Designing a minibinder for a HAD-IA family hydrolase

A tryptophan flanked by an aspartate and an arginine marks one side of the binding site on this bacterial HAD-IA family hydrolase. The rest is a mix of helical surface and polar loops, and the binder is a 71-residue miniprotein. All structures and outcomes here are computed, not measured, so every effect on binding is a prediction.

Target sequence: MSSYRAYIFDLDGTITNTMVVWLDLFRQALAHFKVPSPEDSMIMKYTHDWREMVNLGLPEEKVLEFSSYMTEKAHTHLPEAAFHVGAYETLDSLKNNREKIAIFSNMDRPLFESAIKHRNLHTITSVTIAGTDVPHRKPKPDGILRALELLKIPKKEHTNVVYIGDKETDIQSARAAGVTSILYYPASHQNMYKLEELKLHKPDRIITDWSQLLT

Starting binder: SSYKFLKKTLKRMLKNSANEIFDDLGIKDEKEKEKFKERIKKGLDSGDKTKEFQRIVLDLAFKYFKYQYFE

Folding the sequences together gives this model.
Amino acid sequence: MSSYRAYIFDLDGTITNTMVVWLDLFRQALAHFKVPSPEDSMIMKYTHDWREMVNLGLPEEKVLEFSSYMTEKAHTHLPEAAFHVGAYETLDSLKNNREKIAIFSNMDRPLFESAIKHRNLHTITSVTIAGTDVPHRKPKPDGILRALELLKIPKKEHTNVVYIGDKETDIQSARAAGVTSILYYPASHQNMYKLEELKLHKPDRIITDWSQLLT
Amino acid sequence: SSYKFLKKTLKRMLKNSANEIFDDLGIKDEKEKEKFKERIKKGLDSGDKTKEFQRIVLDLAFKYFKYQYFE
């Protein structure tokens, strides 16, 4: 078995099981606004277009109020989401093997710091990149390139660095940075994201369980 | 009042994270960027309820969600 030169991880949806928490909060918001809750895949359309809120049955004049409610609830509760099964153990194993690790998120730095500290991820690595630390967020390569700089990875070795994420913008960012893209696609995401749509962005590798990263 | 948290968050997003917004809008001129930011800030402060303004705010709010919670 050969290890990669370095490991860069997305946070939300990859290390942490934030999508389940977000869906739960979204369903609570729908109930608060007296909108019947649809299937998970219908709710996921909200992440792409506020017009889908109207299609869910929320009156247009309530969309701003709903968005404000969701922003407040998500800000409070998403940093508390549990790890995906096996995620912390994988990170801890890499740390104990003295592997180079970075964590990169499109999050603003204050929220990201809270999420890192709450989960003791600062004991895994001090190399963390927030969205506000770079000129452009994912899908641009900026955050990954910054991580490579901080980890002191020579350019000739970038193709042996992996970026692990769960979304199309993660795949796009990794490819733009010239690193290996690993798509994390756990069972909990199968009703939320279509694998075939993610594969259109050409990840180099797909794992469905954290135990698969080091094999 | 119910929009206070969202207003503060969107103003912070415009200050710190506007590059992607301007790329999407095709706005490259620095004067136009500043005019856009001022228009949004003024509308948020005054409680602009025009359909056009509300749609812009909603587009910004959804970009915020994507950055903070999905990406």
């Amino acid at each position: 078995m050969s290890s990669y030169r370095a490991y860069i991880f997305d946070l939300d949806g990859t290390i942490t099981n934030t999508m389940v928490v977000w869906l739960d909060l979204f369903r609570q918001a729908l109930a608060h606004f007296k909108v019947p809750s649809p299937e998970d895949s219908m709710i996921m359309k909200y992440t792409h277009d506020w017009r889908e809120m109207v299609n869910l049955g929320l009156p247009e004049e309530k969309v701003l109020e709903f968005s404000s409610y969701m922003t407040e609830k998500a800000h409070t509760h998403l940093p508390e989401a549990a790890f995906h099964v096996g995620a912390y153990e994988t990170l801890d194993s890499l740390k104990n093997n003295r592997e180079k690790i970075a964590i990169f998120s499109n999050m603003d730095r204050p929220l990201f710091e809270s999420a890192i500290k709450h989960r003791n991820l600062h004991t895994i690595t001090s190399v963390t990149i927030a969205g506000t630390d770079v000129p452009h967020r994912k899908p641009k390569p900026d955050g990954i390139l910054r991580a490579l700089e901080l980890l002191k990875i020579p350019k000739k070795e970038h193709t042996n660095v992996v970026y692990i994420g769960d979304k199309e913008t993660d795949i796009q960012s990794a490819r733009a940075a010239g690193v290996t893209s690993i798509l994390y696609y756990p069972a909990s995401h199968q009703n939320m994201y279509k694998l075939e749509e993610l594969k259109l962005h050409k990840p180099d590798r797909i794992i469905t369980d954290w135990s698969q990263l080091l094999t | 009042s119910s929009y206070k948290f969202l207003k503060k968050t969107l103003k912070r997003m415009l200050k710190n994270s506007a590059n992607e917004i301007f790329d999407d809008l095709g706005i490259k001129d620095e004067k136009e960027k500043e005019k856009f930011k001022e228009r949004i800030k003024k509308g948020l402060d005054s409680g602009d309820k025009t359909k056009e303004f509300q749609r812009i705010v909603l587009d910004l709010a959804f970009k915020y969600f994507k950055y903070q919670y999905f990406e």

The binder's fourth helix supplies most of the starting contacts, helped by the first two helices and the chain ends. Each mutant is made from the best design so far and compared with it. Edits always refer to the binder, and when they come together, their separate effects are uncertain.

What happens with p.Gln54Lys and p.Lys66Arg, in the fourth helix, where the old side chains only graze the target's Leu64 and Thr47, respectively?

Result: Predicted affinity is about the same, and neither edit is kept. Lys54 packs on the target's Leu64, while Arg66 merely brushes its Thr47 and His48. Both positions seem peripheral.

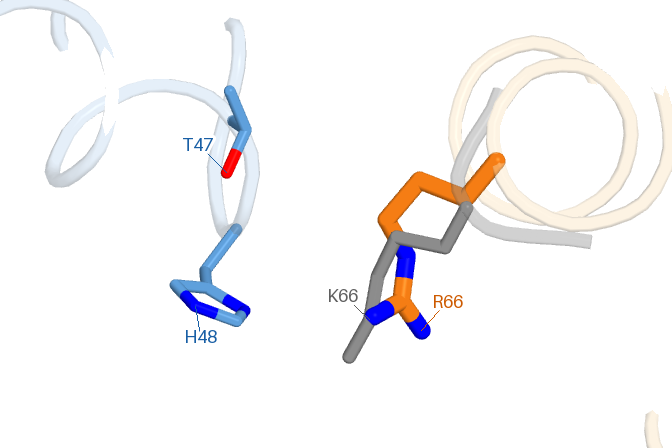
The p.Lys66Arg edit beside target Thr47 and His48, with the old side chain gray, the new one orange and target residues blue. These views use one predicted model apiece and draw its polar contacts as dashes; the discussion ignores those that don't recur across predictions.

In the same helix, binder Phe65 rests on the target's Met70 and Thr71, while terminal Glu71 hydrogen-bonds to the target's Asn106 and, through its backbone, Lys138. How does a mutant with p.Phe65Arg and p.Glu71Trp fare?

Result: It ranks far lower, and no reliable binding pose emerges. A charge on a hydrophobic patch or a bulky ring among polar loops could be responsible.

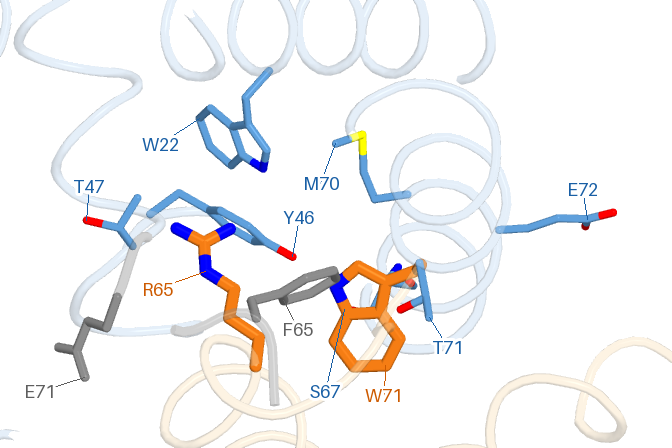
The p.Phe65Arg and p.Glu71Trp edits, overlaid on the earlier pose, near target Trp22, Met70 and Thr71.

Binder Tyr64 lies on the target's Thr71, and Tyr69 on its Ala74, His75, Leu78 and Leu111. What follows from p.Tyr64Glu and p.Tyr69His?

Result: The pair is predicted to impair binding. Glu64 gains a salt bridge to the target's Arg137, but His69 packs only on its Trp22 and Leu78. A smaller, more polar ring probably suits this largely hydrophobic surface less well.

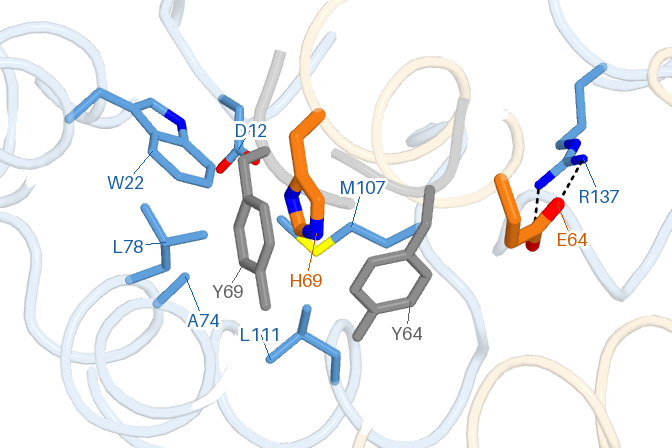
The p.Tyr64Glu and p.Tyr69His edits with target Trp22, Leu78 and Arg137.

Binder Ser17, in a loop, hardly reaches the target's Arg137, and Val57, in the fourth helix, sits against its Leu64. Do p.Ser17Gln and p.Val57Met make a difference?

Result: The ranking barely moves, so the starting design stays. Met57 keeps the same partner, while Gln17 hydrogen-bonds to the target's Val134 backbone and packs on its Pro135. Such bonds may do little more than replace bonds to water.

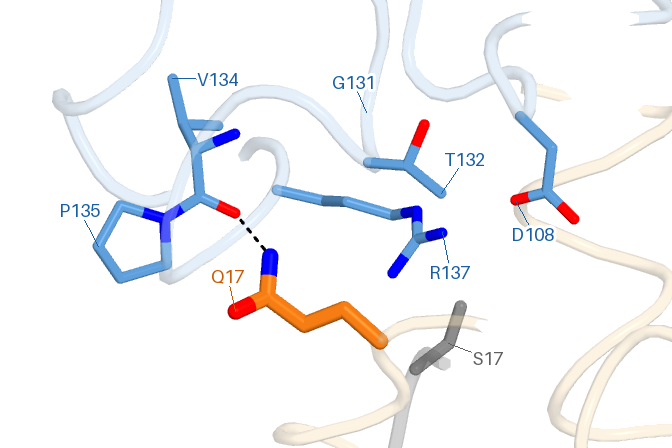
The p.Ser17Gln edit with target Val134, Pro135 and Arg137.

Binder Phe70 packs among the target's Met19, Trp22, Thr47 and Lys167, and its neighbor Glu71 bonds to the target's Asn106. What about p.Phe70Tyr with p.Glu71Tyr?

Result: Predicted affinity is lower. Tyr70 gains a hydrogen bond to the target's Thr47 backbone but leaves its Met19. Tyr71 packs on the target's Asn106, Lys167 and Thr169 without the bond to Asn106. Two large rings may crowd this region.

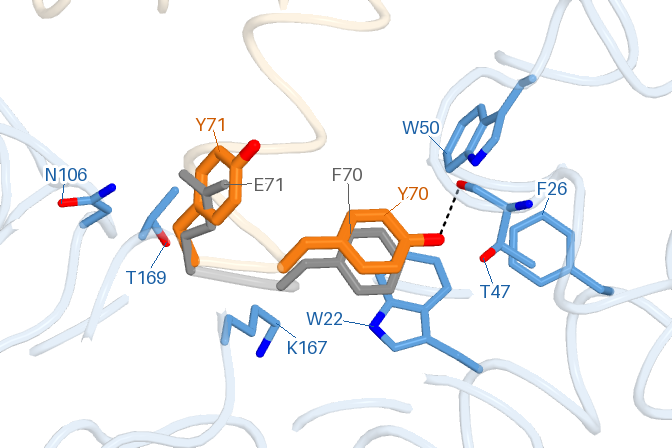
The p.Phe70Tyr and p.Glu71Tyr edits with target Trp22, Thr47, Asn106 and Lys167.

Where do p.Phe65Pro and p.Phe70Ser lead, replacing the rings that lie against the target's Met70 and Trp22, respectively?

Result: This mutant ranks far lower and has no trustworthy pose. Both rings are gone, and proline, which cannot donate a backbone hydrogen bond, probably disrupts the main binding helix.

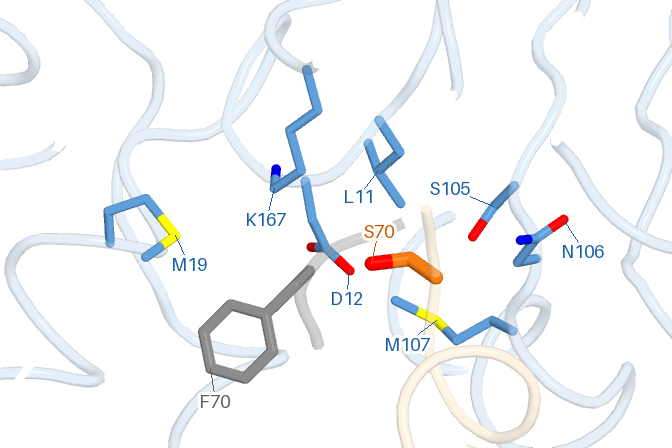
The p.Phe70Ser edit, overlaid on the earlier pose, near target Asp12, Met19 and Lys167.

Binder Tyr69 covers the target's Ala74, His75, Leu78 and Leu111, while Phe70 reaches its Met19 and Trp22. How do p.Tyr69Phe and p.Phe70Leu compare?

Result: They are predicted to improve binding, and this becomes the best design so far. Phe69 stays on the target's Ala74, His75 and Leu78, and Leu70 on its Met19 and Trp22. Binder Tyr64 also gains a hydrogen bond to target His75. Dropping the hydroxyl at 69 may suit the hydrophobic surroundings.

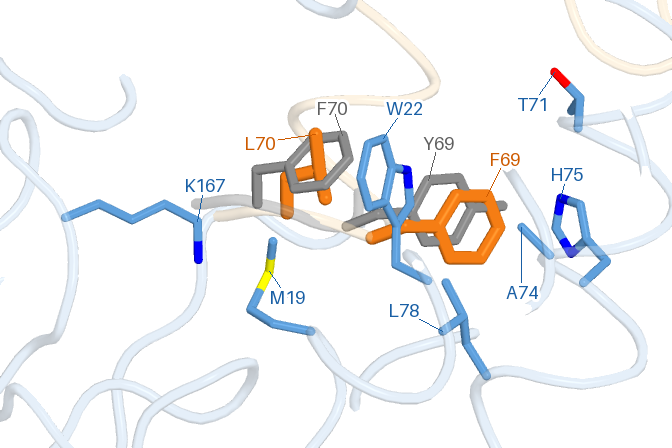
The p.Tyr69Phe and p.Phe70Leu edits with target Met19, Trp22, His75 and Leu78.

Binder Phe62 now packs on the target's Thr47, His48 and Trp50, and Gln68 hydrogen-bonds to both the side chain and backbone of its Asp108. What do p.Phe62Asn and p.Gln68Asn do?

Result: Predicted affinity is higher, and both edits are carried forward. Asn62 hydrogen-bonds to the target's Asp49 and the backbone of its Trp50. Asn68 retains the bond to the target's Asp108 backbone and the packing on its Leu111. A small amide at 62 plausibly satisfies polar groups that a phenyl ring cannot.

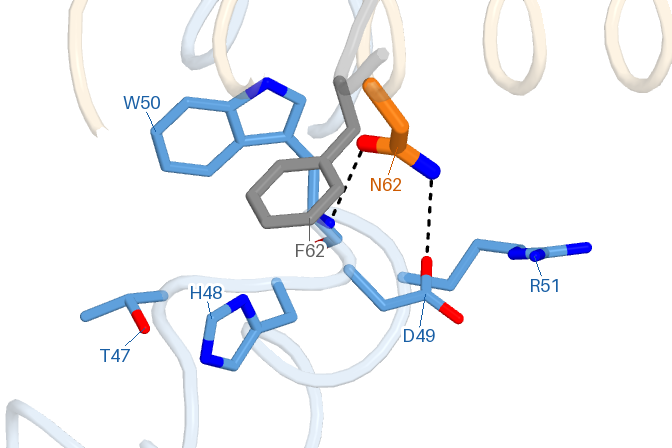
The p.Phe62Asn edit with target His48, Asp49 and Trp50.

With binder Leu70 against the target's Trp22 and Thr47, and Glu71 bonded to its Asn106, what comes of p.Leu70Phe and p.Glu71Gln?

Result: Predicted binding is essentially unchanged, and neither is adopted. Phe70 also reaches the target's Phe26, while Gln71 bonds to its Asn106 and Lys138. This hints that the earlier gain owed more to Phe69 than to Leu70, though the background differs.

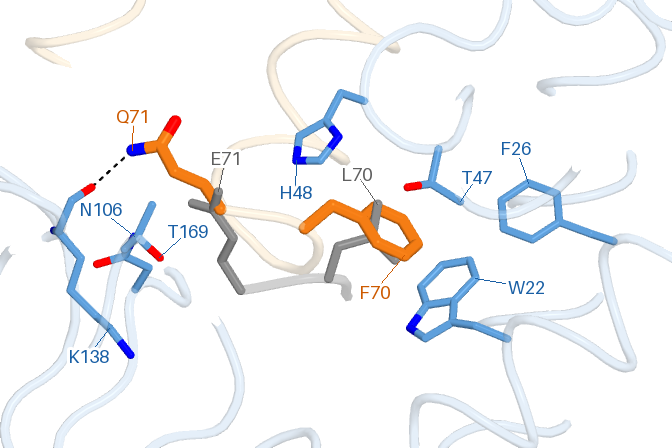
The p.Leu70Phe and p.Glu71Gln edits with target Trp22, Phe26, Asn106 and Lys138.

Binder Glu20, in the second helix, forms a salt bridge with the target's Arg137, and Leu70 lies on its Trp22 and Thr47. How does the design respond to p.Glu20Gln and p.Leu70Glu?

Result: It ranks about level, and the edits are set aside. Gln20 loses the salt bridge but still bonds to the target's Arg137 backbone. Glu70 keeps only a backbone bond to target Lys167. Neither the charge at 20 nor the packing at 70 appears essential.

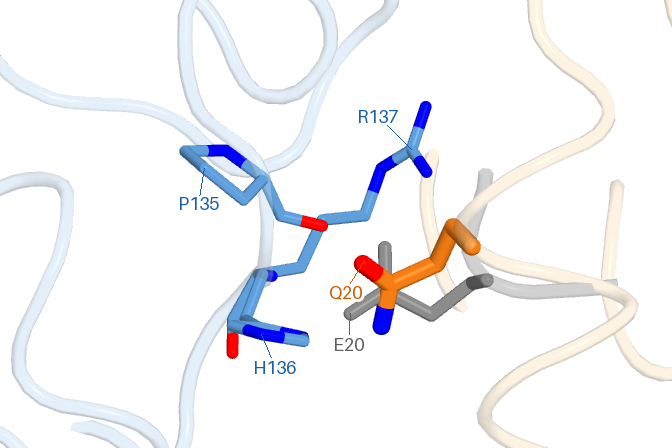
The p.Glu20Gln edit with target Pro135, His136 and Arg137.

Binder Ser17 now hydrogen-bonds to the target's Asp108, and Glu20 still pairs with its Arg137. What is the effect of p.Ser17Thr and p.Glu20Asp?

Result: There is no clear change in predicted affinity, so neither is kept. Thr17 has no consistent partner, while Asp20 preserves the salt bridge. This part of the interface seems forgiving.

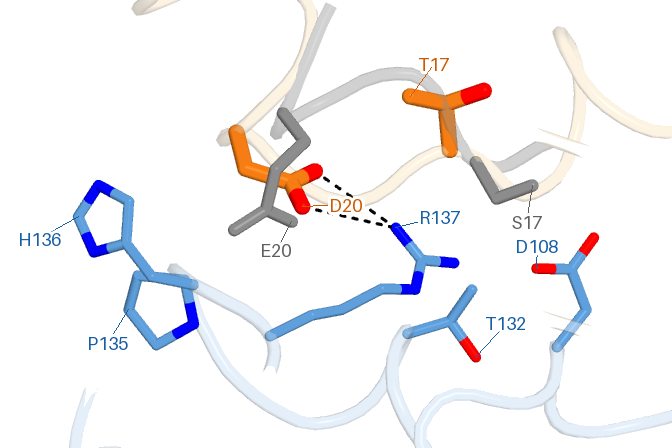
The p.Ser17Thr and p.Glu20Asp edits with target Asp108, His136 and Arg137.

Binder Tyr67 leans on the target's Arg137, while Asn68 bonds to its Asp108 backbone and touches its Leu111. What happens under p.Tyr67Leu and p.Asn68Val?

Result: The edits are predicted to impair binding greatly. Leu67 still meets the target's Arg137, but Val68 shifts to its Met107, and binder Tyr64 loses target Thr71 and His75. Valine has no side-chain hydrogen bond to offer and is a weak helix former, either of which may matter.

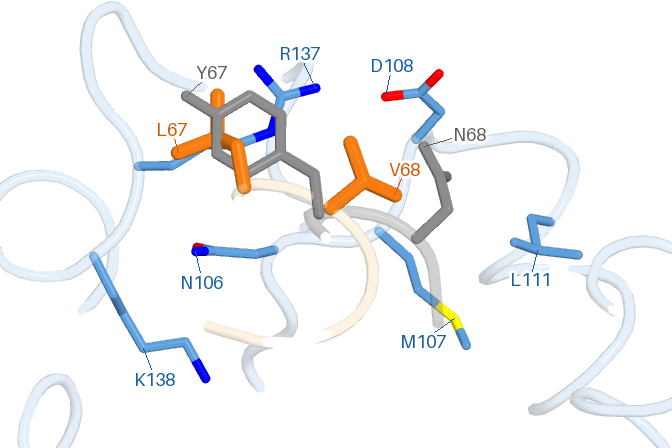
The p.Tyr67Leu and p.Asn68Val edits with target Met107, Asp108 and Arg137.

Binder Glu20 pairs with the target's Arg137, and Glu71 bonds to its Asn106 and Lys138. What if p.Glu20Asp is combined with p.Glu71His?

Result: The mutant ranks much the same and is not retained. Asp20 again holds the salt bridge, and His71 packs on the target's Asp12 and Asn106. The binder's terminus apparently does not need an acidic side chain.

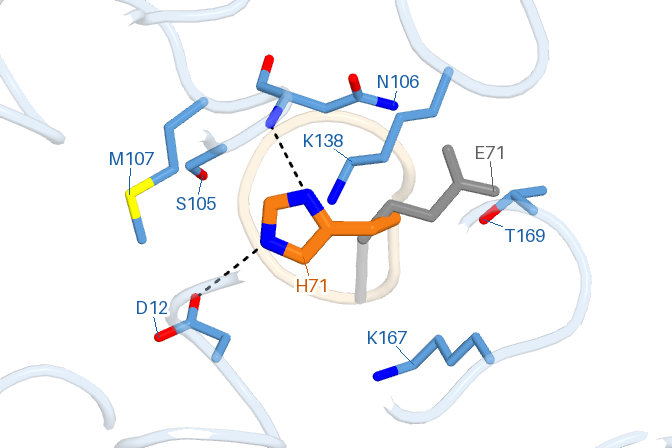
The p.Glu71His edit with target Asp12, Asn106 and Thr169.

Binder Phe5, in the first helix, covers the target's Thr71, Glu72 and His75, while Phe65 now spans its Trp22, Trp50, Met70, Thr71 and Ala74. How do p.Phe5Arg and p.Phe65Leu fare?

Result: Predicted affinity is lower. Arg5 keeps its partners and adds a salt bridge to target Glu72, but Leu65 no longer reaches target Trp22 or Ala74. Leucine may be too small to fill this pocket.

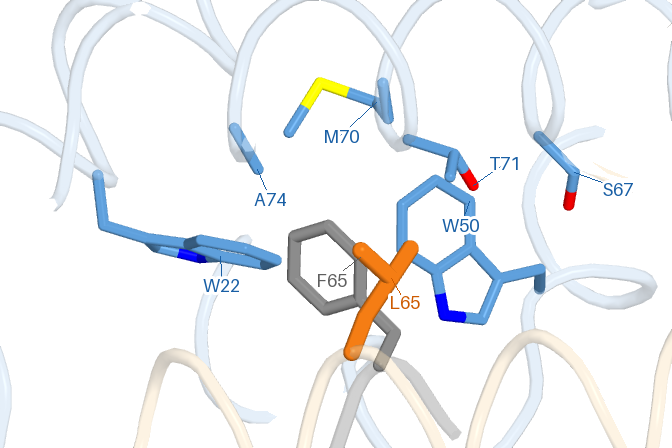
The p.Phe65Leu edit with target Trp22, Trp50, Met70 and Ala74.

In the fourth helix, binder Leu58 packs on the target's Arg51, Val63 and Leu64, and Phe69 on its Ala74, His75 and Leu78. What follows from p.Leu58Met and p.Phe69Leu?

Result: This mutant ranks far lower. Met58 extends to the target's Trp50 and Ser67, whereas Leu69 loses its His75, and binder Phe65 slips off target Ala74. A large flat ring at 69 may be needed to seat the helix, though methionine could share the blame.

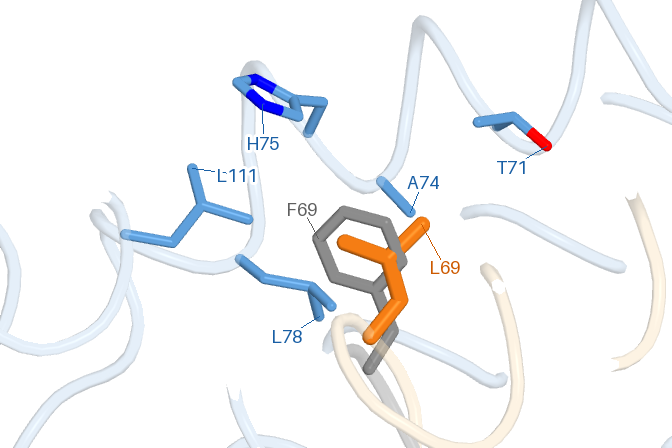
The p.Phe69Leu edit with target Ala74, His75 and Leu78.

What about p.Leu58Gln and p.Phe65Met, which replace the leucine on the target's Val63 and Leu64 and the ring between its Trp22, Trp50 and Met70?

Result: They are predicted to impair binding. Gln58 bonds to the target's Ser67 but gives up its Leu64, and Met65 loses target Met70 and Ala74. Both changes thin the hydrophobic packing, a likely cause.

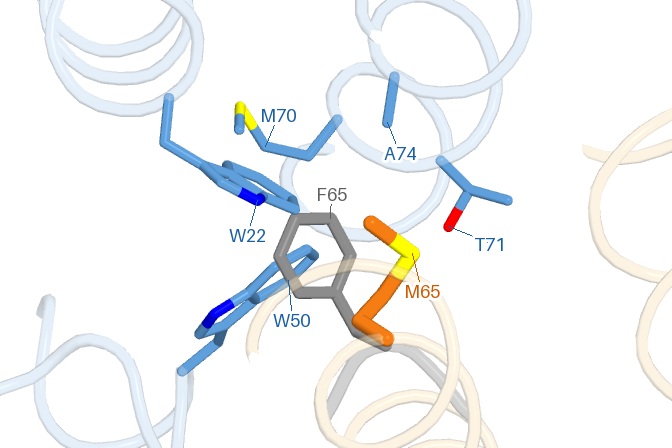
The p.Phe65Met edit with target Trp22, Trp50, Met70 and Ala74.

Binder Phe5 lies across the target's Thr71, Glu72 and His75, and Asn62 bonds to its Asp49 and Trp50. Where do p.Phe5Gly and p.Asn62Ala leave the design?

Result: Predicted affinity is much lower. Both new residues scarcely meet the target, so the packing at 5 and the hydrogen bonds at 62 disappear together. Glycine may also loosen the binder's first helix.

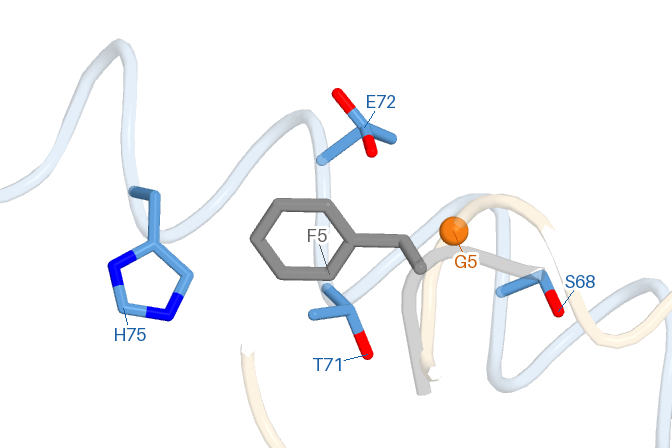
The p.Phe5Gly edit with target Thr71, Glu72 and His75.

In the fourth helix, binder Arg55 just skims the target's Arg51, and Tyr67 rests on its Arg137. What do p.Arg55Asn and p.Tyr67Glu bring?

Result: The mutant ranks higher, and both edits are kept. Asn55 hydrogen-bonds to the target's Arg51, and Glu67 adds a salt bridge to its Arg137 while still packing there. Removing a positive charge near one arginine and placing a negative charge by another probably improves the electrostatic match.

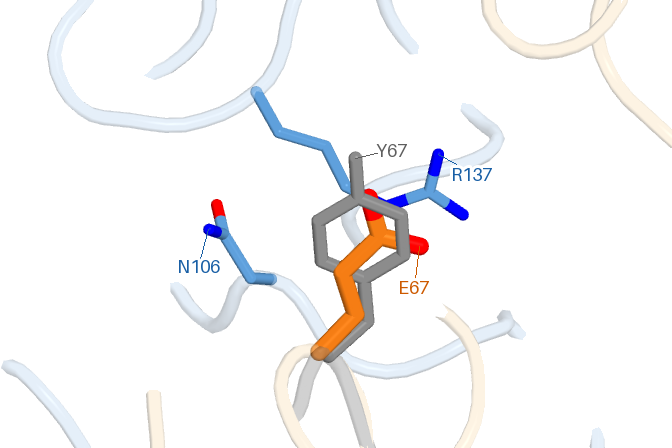
The p.Tyr67Glu edit with target Asn106 and Arg137.

That mutant is the best overall, with a confidently modeled interface and a predicted affinity far higher than at the start. It carries p.Arg55Asn, p.Phe62Asn, p.Tyr67Glu, p.Gln68Asn, p.Tyr69Phe and p.Phe70Leu, all in the fourth helix.

Final binder: SSYKFLKKTLKRMLKNSANEIFDDLGIKDEKEKEKFKERIKKGLDSGDKTKEFQNIVLDLANKYFKENFLE

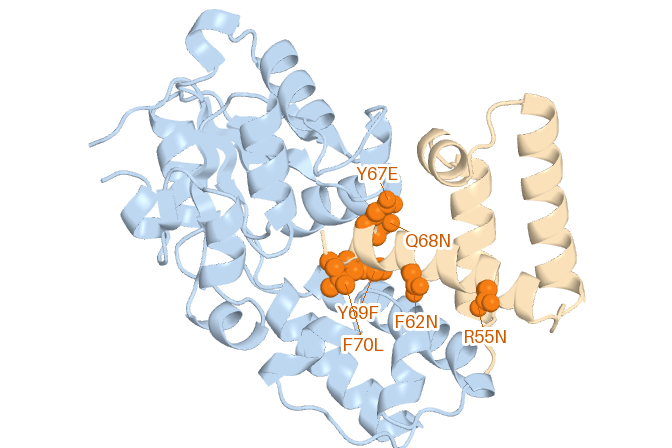
The final complex, with the target pale blue, the binder pale orange and the changed side chains as orange spheres.

For this target, the predictions favor a helix with a hydrophobic center and polar edges. Binder Phe65 fills the space between the target's Trp22, Trp50 and Met70, and Phe69 covers its Ala74, His75 and Leu78. Binder Leu58 on target Val63 and Leu64, and Phe5 on target Thr71 and His75, extend that packing. Every mutant that replaces one of these residues ranks lower, although always alongside another edit.

Around this center, the predictions favor short amides on the binder: Asn55 facing the target's Arg51, Asn62 facing its Asp49 and Trp50 backbone, and Asn68 facing its Asp108 backbone. An acid at binder position 67 complements target Arg137. Binder positions 17, 20, 54, 57, 66 and 70 show some latitude, and 71 accepts glutamine or histidine.

The same predictions argue against proline or glycine at helical contact positions, against trading the central rings for smaller or charged side chains, and against stripping the amides at binder positions 62 and 68. Large aromatics at the binder's terminus also look risky. A new salt bridge does not appear to make up for lost packing in the center.